The target is an antibiotic biosynthesis monooxygenase. The site on it spans helices and loops, mixing charged side chains with tyrosine and proline rings. The binder is a 121-residue nanobody.

Target sequence: MIARMWRGPVRKAQKQAYIEYLKETGLSDYAHTSGNRGVWLLCQDKGAEVEFTTLTLWDSIESIKAFAGEDYERARYYPRDREFLTRFDPKVEHFEVVEVAPR

Starting nanobody: DVQLVESGGGLVQPGGSLRLSCAASGFTFSRTDMGWFRQAPGKEREFIGAIFAPSGYAYYEVSEKGRFTISRDNSKNTLYLQMNSLRPEDTAVYYCAAPDYDRPDGLFVYWGQGTLVTVSS

Co-folded model of the target and the binder:
Amino acid sequence: MIARMWRGPVRKAQKQAYIEYLKETGLSDYAHTSGNRGVWLLCQDKGAEVEFTTLTLWDSIESIKAFAGEDYERARYYPRDREFLTRFDPKVEHFEVVEVAPR
Amino acid sequence: DVQLVESGGGLVQPGGSLRLSCAASGFTFSRTDMGWFRQAPGKEREFIGAIFAPSGYAYYEVSEKGRFTISRDNSKNTLYLQMNSLRPEDTAVYYCAAPDYDRPDGLFVYWGQGTLVTVSS
Repeated sequence: MIARMWRGPVRKAQKQAYIEYLKETGLSDYAHTSGNRGVWLLCQDKGAEVEFTTLTLWDSIESIKAFAGEDYERARYYPRDREFLTRFDPKVEHFEVVEVAPR
Repeated sequence: DVQLVESGGGLVQPGGSLRLSCAASGFTFSRTDMGWFRQAPGKEREFIGAIFAPSGYAYYEVSEKGRFTISRDNSKNTLYLQMNSLRPEDTAVYYCAAPDYDRPDGLFVYWGQGTLVTVSS
């Protein structure tokens, strides 16, 4: 299982509007994509900005390639992202999930 | 080369329905998000919605209470816009659009020539 991590900052005043927008775009797209196993939407207060992280779980790199293309490290962006995001990283990080320790 | 060709526009009465098509070539259609836009006379271009790939999930900027539906047929490289319960304010030139994934922001940059929809009694 592979974790894929994307980060993107928005202005603090747009925090709630961006959360609602993500629910209608990225989170919905993930939920309808074969091989996706879930997502954690995280955020961190950075003062003037809030930095969002999507940590998505996938069955395999092949599942991620179906989502992001053969160059699967490429970030995926959505139609109104330019209204919110102050930075557009072109690539995202991937991690092998070696253990999930249930409580 | 990316090519997008809209068709299916025409004159329709208020309350009528119309299905627009967008024939796509020059890129891997099944892996590409697609969008619909429209531009009414004297107004700026308006985003209608997008359909994501490969999920097939559609996002709509303006909720028309289910009046418009975006779909795609990957075997025909064709994007569709089903428009129901049409109103005179839906009169516009309708465009399909595709992003350039070499850009990091997913901005729609490729456009068709458009197809005119006129809603008039």

Every structure here, and every gain, loss or tie, is computed rather than measured. Numbering runs sequentially along each chain, and swaps are always in the binder.

At the start, the binder's CDR2 loop lies along the target helix running from Tyr21 to His32, while CDR3 reaches target Arg74, Pro79 and Arg82. Binder Asp33, Glu61 and Asp105 form salt bridges with target Arg76, Arg80 and Arg82, respectively.

Given tyrosine 57 to threonine and tyrosine 59 to tryptophan, predicted binding drops sharply from the start. These CDR2 tyrosines cover the target helix, and Tyr59 hydrogen-bonds to target Arg80. The mutant cannot be placed reliably, so its contacts are unknown.

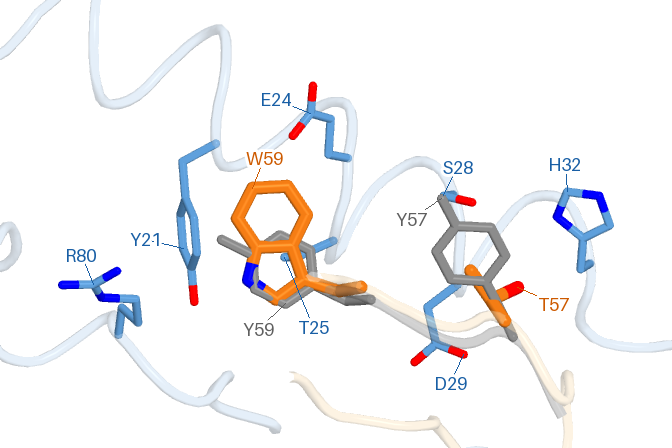
Tyrosine 57 to threonine and tyrosine 59 to tryptophan, old side chains gray and new orange, with target residues including Glu24, His32 and Arg80 blue. In every panel, a dashed line is a polar contact in that particular model; some don't hold up in repeat predictions, and the text doesn't count them.

Put simply, tyrosine 101 to leucine with arginine 103 to lysine is predicted to make the binder stick more tightly. In CDR3, Tyr101 rests against target Arg74 and Arg103 sits near target Arg82; neither replacement keeps a lasting contact. Relief of repulsion between positive charges may contribute. Both swaps carry forward.

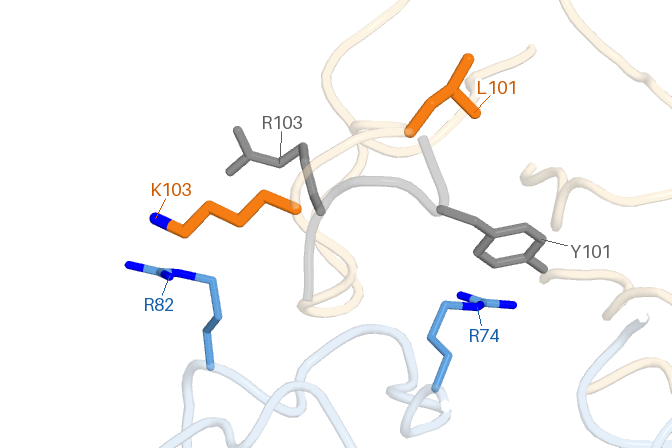
Tyrosine 101 to leucine and arginine 103 to lysine, with target Arg74 and Arg82.

The mutant with aspartate 33 to alanine and phenylalanine 108 to tyrosine is expected to bind far less well than the best design so far. Alanine cannot keep CDR1's salt bridge to target Arg76, and tyrosine adds a hydroxyl to a ring touching target Pro79. No dependable complex emerges.

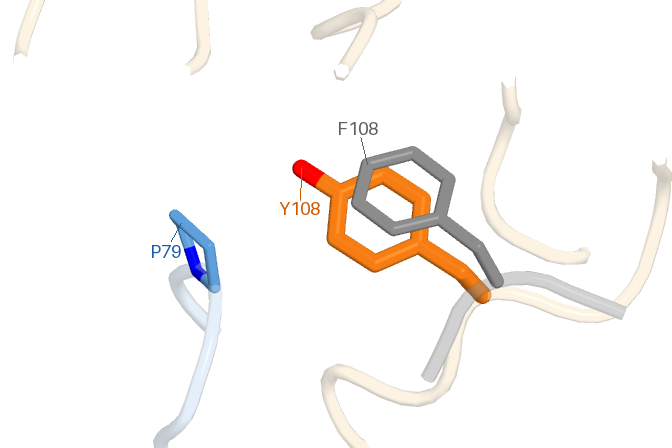
Phenylalanine 108 to tyrosine, with target Pro79.

Aspartate 33 to glutamate and proline 54 to histidine: predicted binding is far down, with placement uncertain. Glutamate keeps the charge that pairs with target Arg76 but is longer, while histidine replaces a compact ring beside target Ala66, Phe67 and Gly69. Either could spoil the fit.

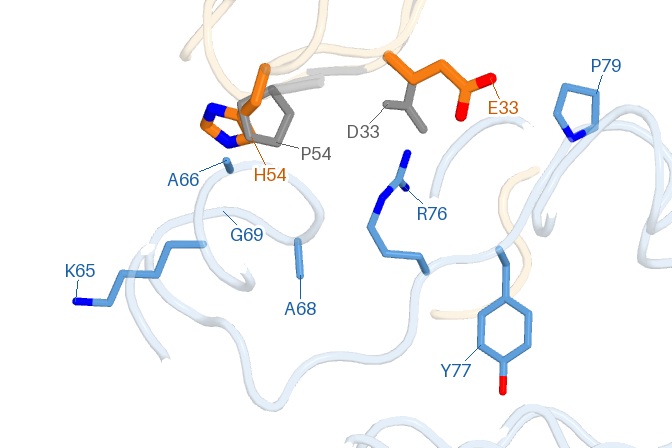
Aspartate 33 to glutamate and proline 54 to histidine, overlaid on the earlier pose, with target Ala66 and Arg76.

With aspartate 33 to tyrosine and tyrosine 57 to phenylalanine, modelled binding falls steeply. The swaps remove the charge facing target Arg76 and the hydroxyl bonded to target Glu24's backbone. Both losses may matter, though the new geometry is unreliable.

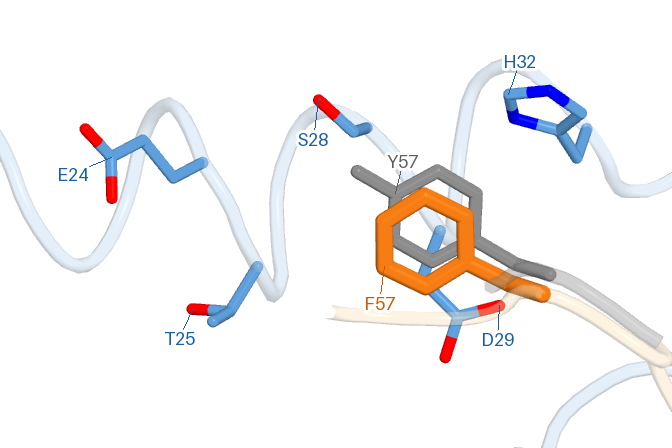
Tyrosine 57 to phenylalanine, with target Glu24, Ser28 and His32.

Serine 55 to isoleucine with tyrosine 57 to phenylalanine loosens the predicted grip. Binder Ser55 hydrogen-bonds with target Asp29, His32 and Ala66, and Tyr57 with target Glu24. Neither nonpolar replacement holds a contact, and the binder shifts, suggesting that polar groups help position CDR2.

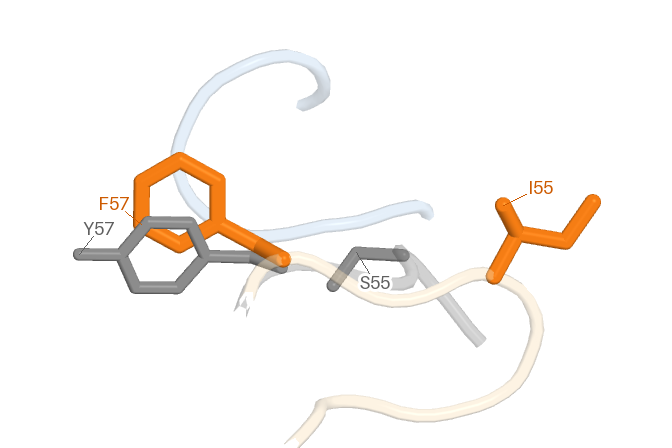
Serine 55 to isoleucine and tyrosine 57 to phenylalanine, with the old binder overlaid on the new pose.

Tyrosine 57 to asparagine plus tyrosine 59 to tryptophan is expected to leave the binder much less able to bind. Trp59 spreads across more of the target and hydrogen-bonds to its Glu24, but Asn57 touches only target His32. Binder Ser55 loses its backbone hydrogen bonds and Asp105 its salt bridge, losses that may outweigh the larger ring's gains.

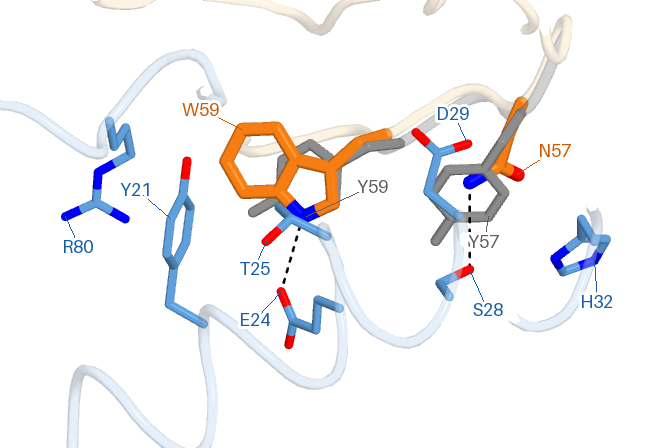
Tyrosine 57 to asparagine and tyrosine 59 to tryptophan, with target Tyr21, Glu24 and His32.

Arginine 31 to phenylalanine and tyrosine 57 to arginine: computed binding is far below the best design so far. Position 31 gives up a marginal contact with target Glu70. Arg57 hydrogen-bonds to target Ser28 instead of Glu24, and binder Ser55 again loses its backbone bonds, perhaps reflecting a poorly seated loop.

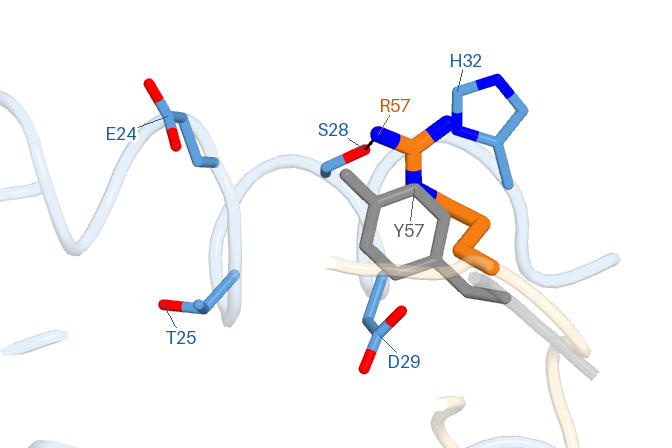
Tyrosine 57 to arginine, with target Glu24, Ser28 and His32.

Given alanine 50 to valine and glycine 106 to proline, predicted binding drops sharply. The original residues only graze the target, whereas Val50 meets its Pro79 and Pro106 its Tyr77, Tyr78 and Phe88. These added contacts do not explain the loss.

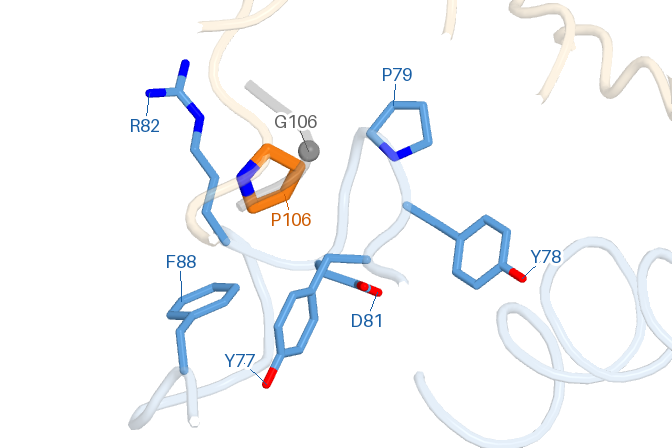
Glycine 106 to proline, with target Tyr77, Tyr78 and Phe88.

Tyrosine 57 to asparagine with glycine 106 to leucine is predicted to make the binder stick less tightly. Asn57 hydrogen-bonds to target Asp29, and Leu106 leans on target Tyr78 and Pro79. However, binder Phe108 leaves Pro79 and Ser55 loses its backbone bonds, so the new contacts seem to cost established ones.

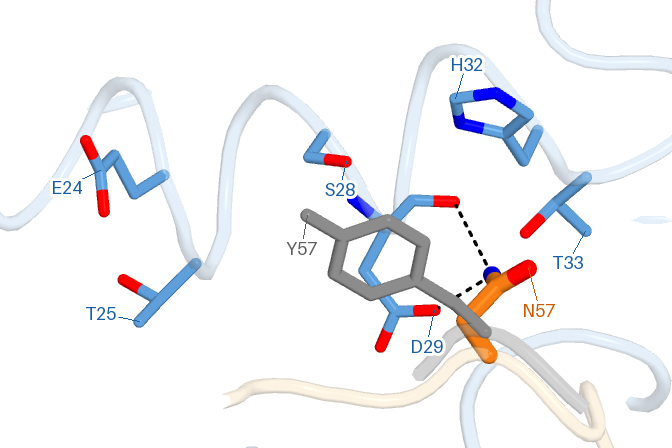
Tyrosine 57 to asparagine, with target Asp29 and His32.

The mutant with tyrosine 57 to methionine and aspartate 105 to alanine is expected to bind far less well. Methionine lacks the hydroxyl that reaches target Glu24, and alanine the charge that pairs with target Arg82. Without a trustworthy structure, the cause stays open.

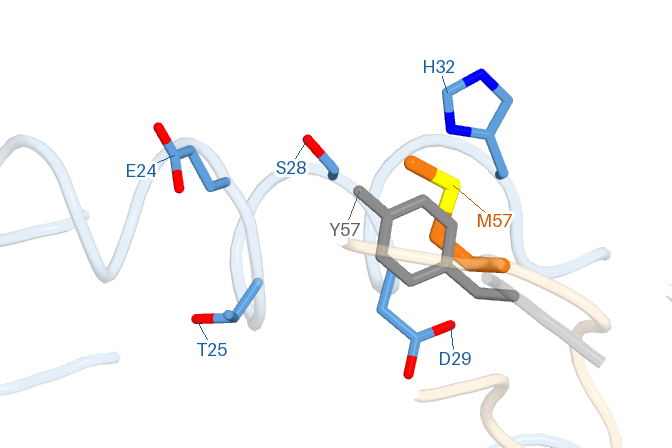
Tyrosine 57 to methionine, with target Glu24, Ser28 and His32.

Alanine 53 to glycine and tyrosine 57 to arginine: predicted binding is far down, with no reliable placement. Ala53 only brushes target Phe67 and Arg76, but glycine may loosen CDR2, while arginine removes a ring from against the target helix.

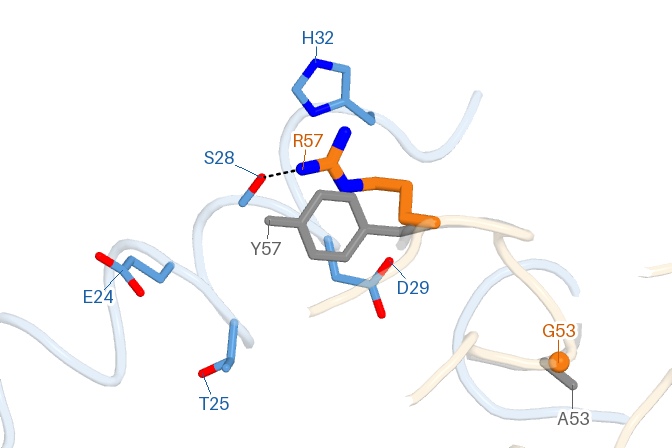
Alanine 53 to glycine and tyrosine 57 to arginine, with target Ser28, Asp29 and His32.

With tyrosine 59 to valine and phenylalanine 108 to threonine, modelled binding falls steeply. Tyr59 covers target Glu24 and Thr25, and Phe108 covers target Pro79. Short, branched side chains probably cannot reach as far, although the mutant's arrangement is uncertain.

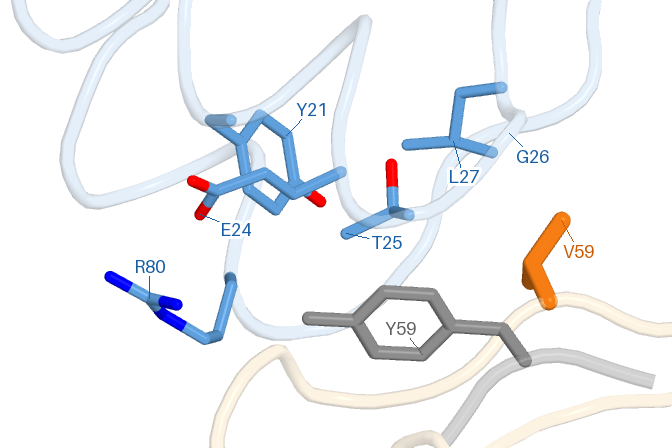
Tyrosine 59 to valine, with target Tyr21, Glu24 and Thr25.

Serine 55 to tryptophan with glycine 56 to threonine greatly weakens the predicted grip. Ser55's hydrogen bonds and Gly56's light touch on target His32 vanish, and binder Tyr57 lets go of target Glu24 and Ser28. This turn may have little room for bulk.

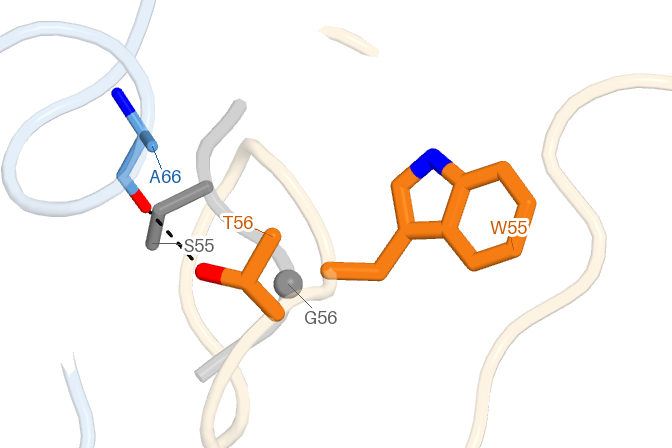
Serine 55 to tryptophan and glycine 56 to threonine near target Ala66, with the old binder overlaid on the new pose.

Proline 99 to methionine plus proline 104 to asparagine is expected to leave the binder better able to bind. Met99 reaches target Pro79, where Pro99 has no lasting contact. Position 104 trades target Arg74 for Arg76 and hydrogen-bonds to the backbones of target Ala68 and Tyr77. Unlike proline, asparagine has a backbone NH, which may permit the Tyr77 pairing. Both swaps are kept.

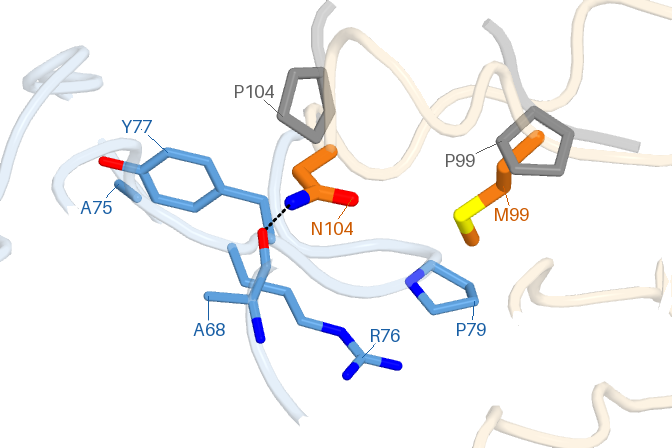
Proline 99 to methionine and proline 104 to asparagine near target Ala68, Tyr77 and Pro79, with the old binder overlaid on the new pose.

Threonine 32 to serine and tyrosine 57 to histidine: predicted binding is about level with the best design so far. Binder position 32 holds no contact either way. His57 keeps tyrosine's contacts with target Ser28 and His32 and restores the bond to Glu24's backbone, which Tyr57 now lacks. Neither swap is adopted from this mutant.

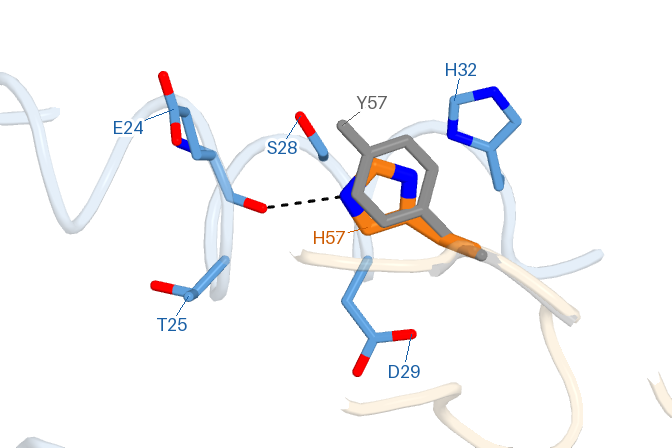
Tyrosine 57 to histidine, with target Glu24, Ser28 and His32.

Given tyrosine 57 to histidine and leucine 101 to proline, predicted binding rises. His57 bonds to target Glu24's backbone and stays against Ser28, though not His32. Pro101, like leucine, has no stable target contact but may shape CDR3: binder Gly106 gains a backbone pairing with target Tyr77, while Asn104 releases target Ala68. Both swaps carry forward.

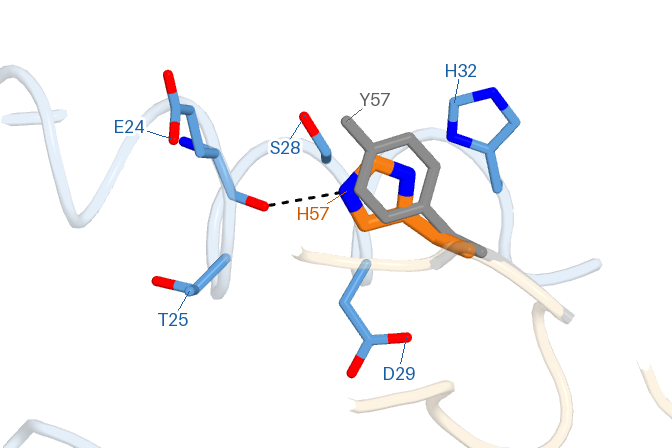
Tyrosine 57 to histidine, beside target Glu24, Thr25 and Ser28.

Threonine 32 to tyrosine with asparagine 104 to glycine is predicted to make the binder stick far less tightly. Binder position 32 remains unengaged. Gly104 still pairs with target Tyr77 but no longer touches Arg76, and binder Gly106 loses its Tyr77 bond. A floppier CDR3 is one possible reason.

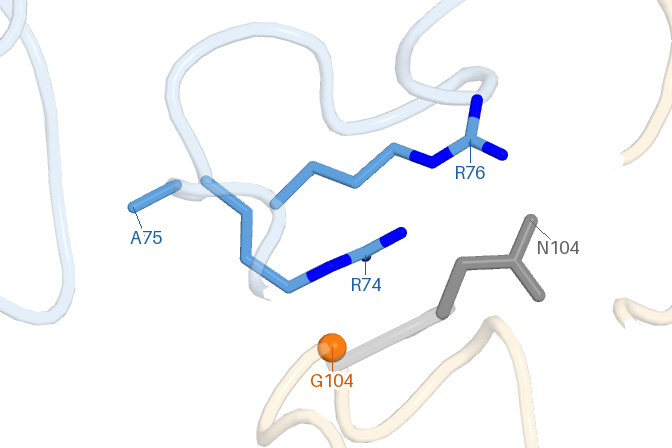
Asparagine 104 to glycine, with target Arg74, Ala75 and Arg76.

The best design overall carries tyrosine 57 to histidine, proline 99 to methionine, tyrosine 101 to proline, arginine 103 to lysine and proline 104 to asparagine. Its interface is confidently modelled, and its predicted binding is far better than the start's.

Final nanobody: DVQLVESGGGLVQPGGSLRLSCAASGFTFSRTDMGWFRQAPGKEREFIGAIFAPSGHAYYEVSEKGRFTISRDNSKNTLYLQMNSLRPEDTAVYYCAAMDPDKNDGLFVYWGQGTLVTVSS

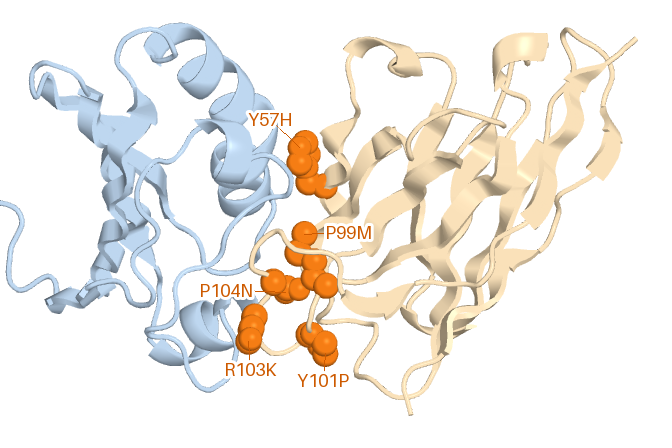
The final complex, target pale blue and binder pale orange, with side chains that differ from the start as orange spheres.

The predictions favor a binder that meets the target's arginines with acids, Asp33 at Arg76 and Glu61 at Arg80, and keeps Asp105 near Arg82. They favor hydrophobic side chains around target Pro79, supplied by Phe47, Phe52, Met99 and Phe108. Along the target helix, the preferred binder has a small polar Ser55, a hydrogen-bonding ring such as histidine or tyrosine at 57, and Tyr59. In CDR3, Asn104 and Gly106 pair with the backbone of target Tyr77.

Because the swaps come in pairs, individual effects remain inferences. Still, the predictions argue against replacing binder Asp33, enlarging positions 54 to 56 or 106, stripping the rings from 57, 59 or 108, and placing positive charge near target Arg82. Extra contacts alone do not ensure better predicted binding.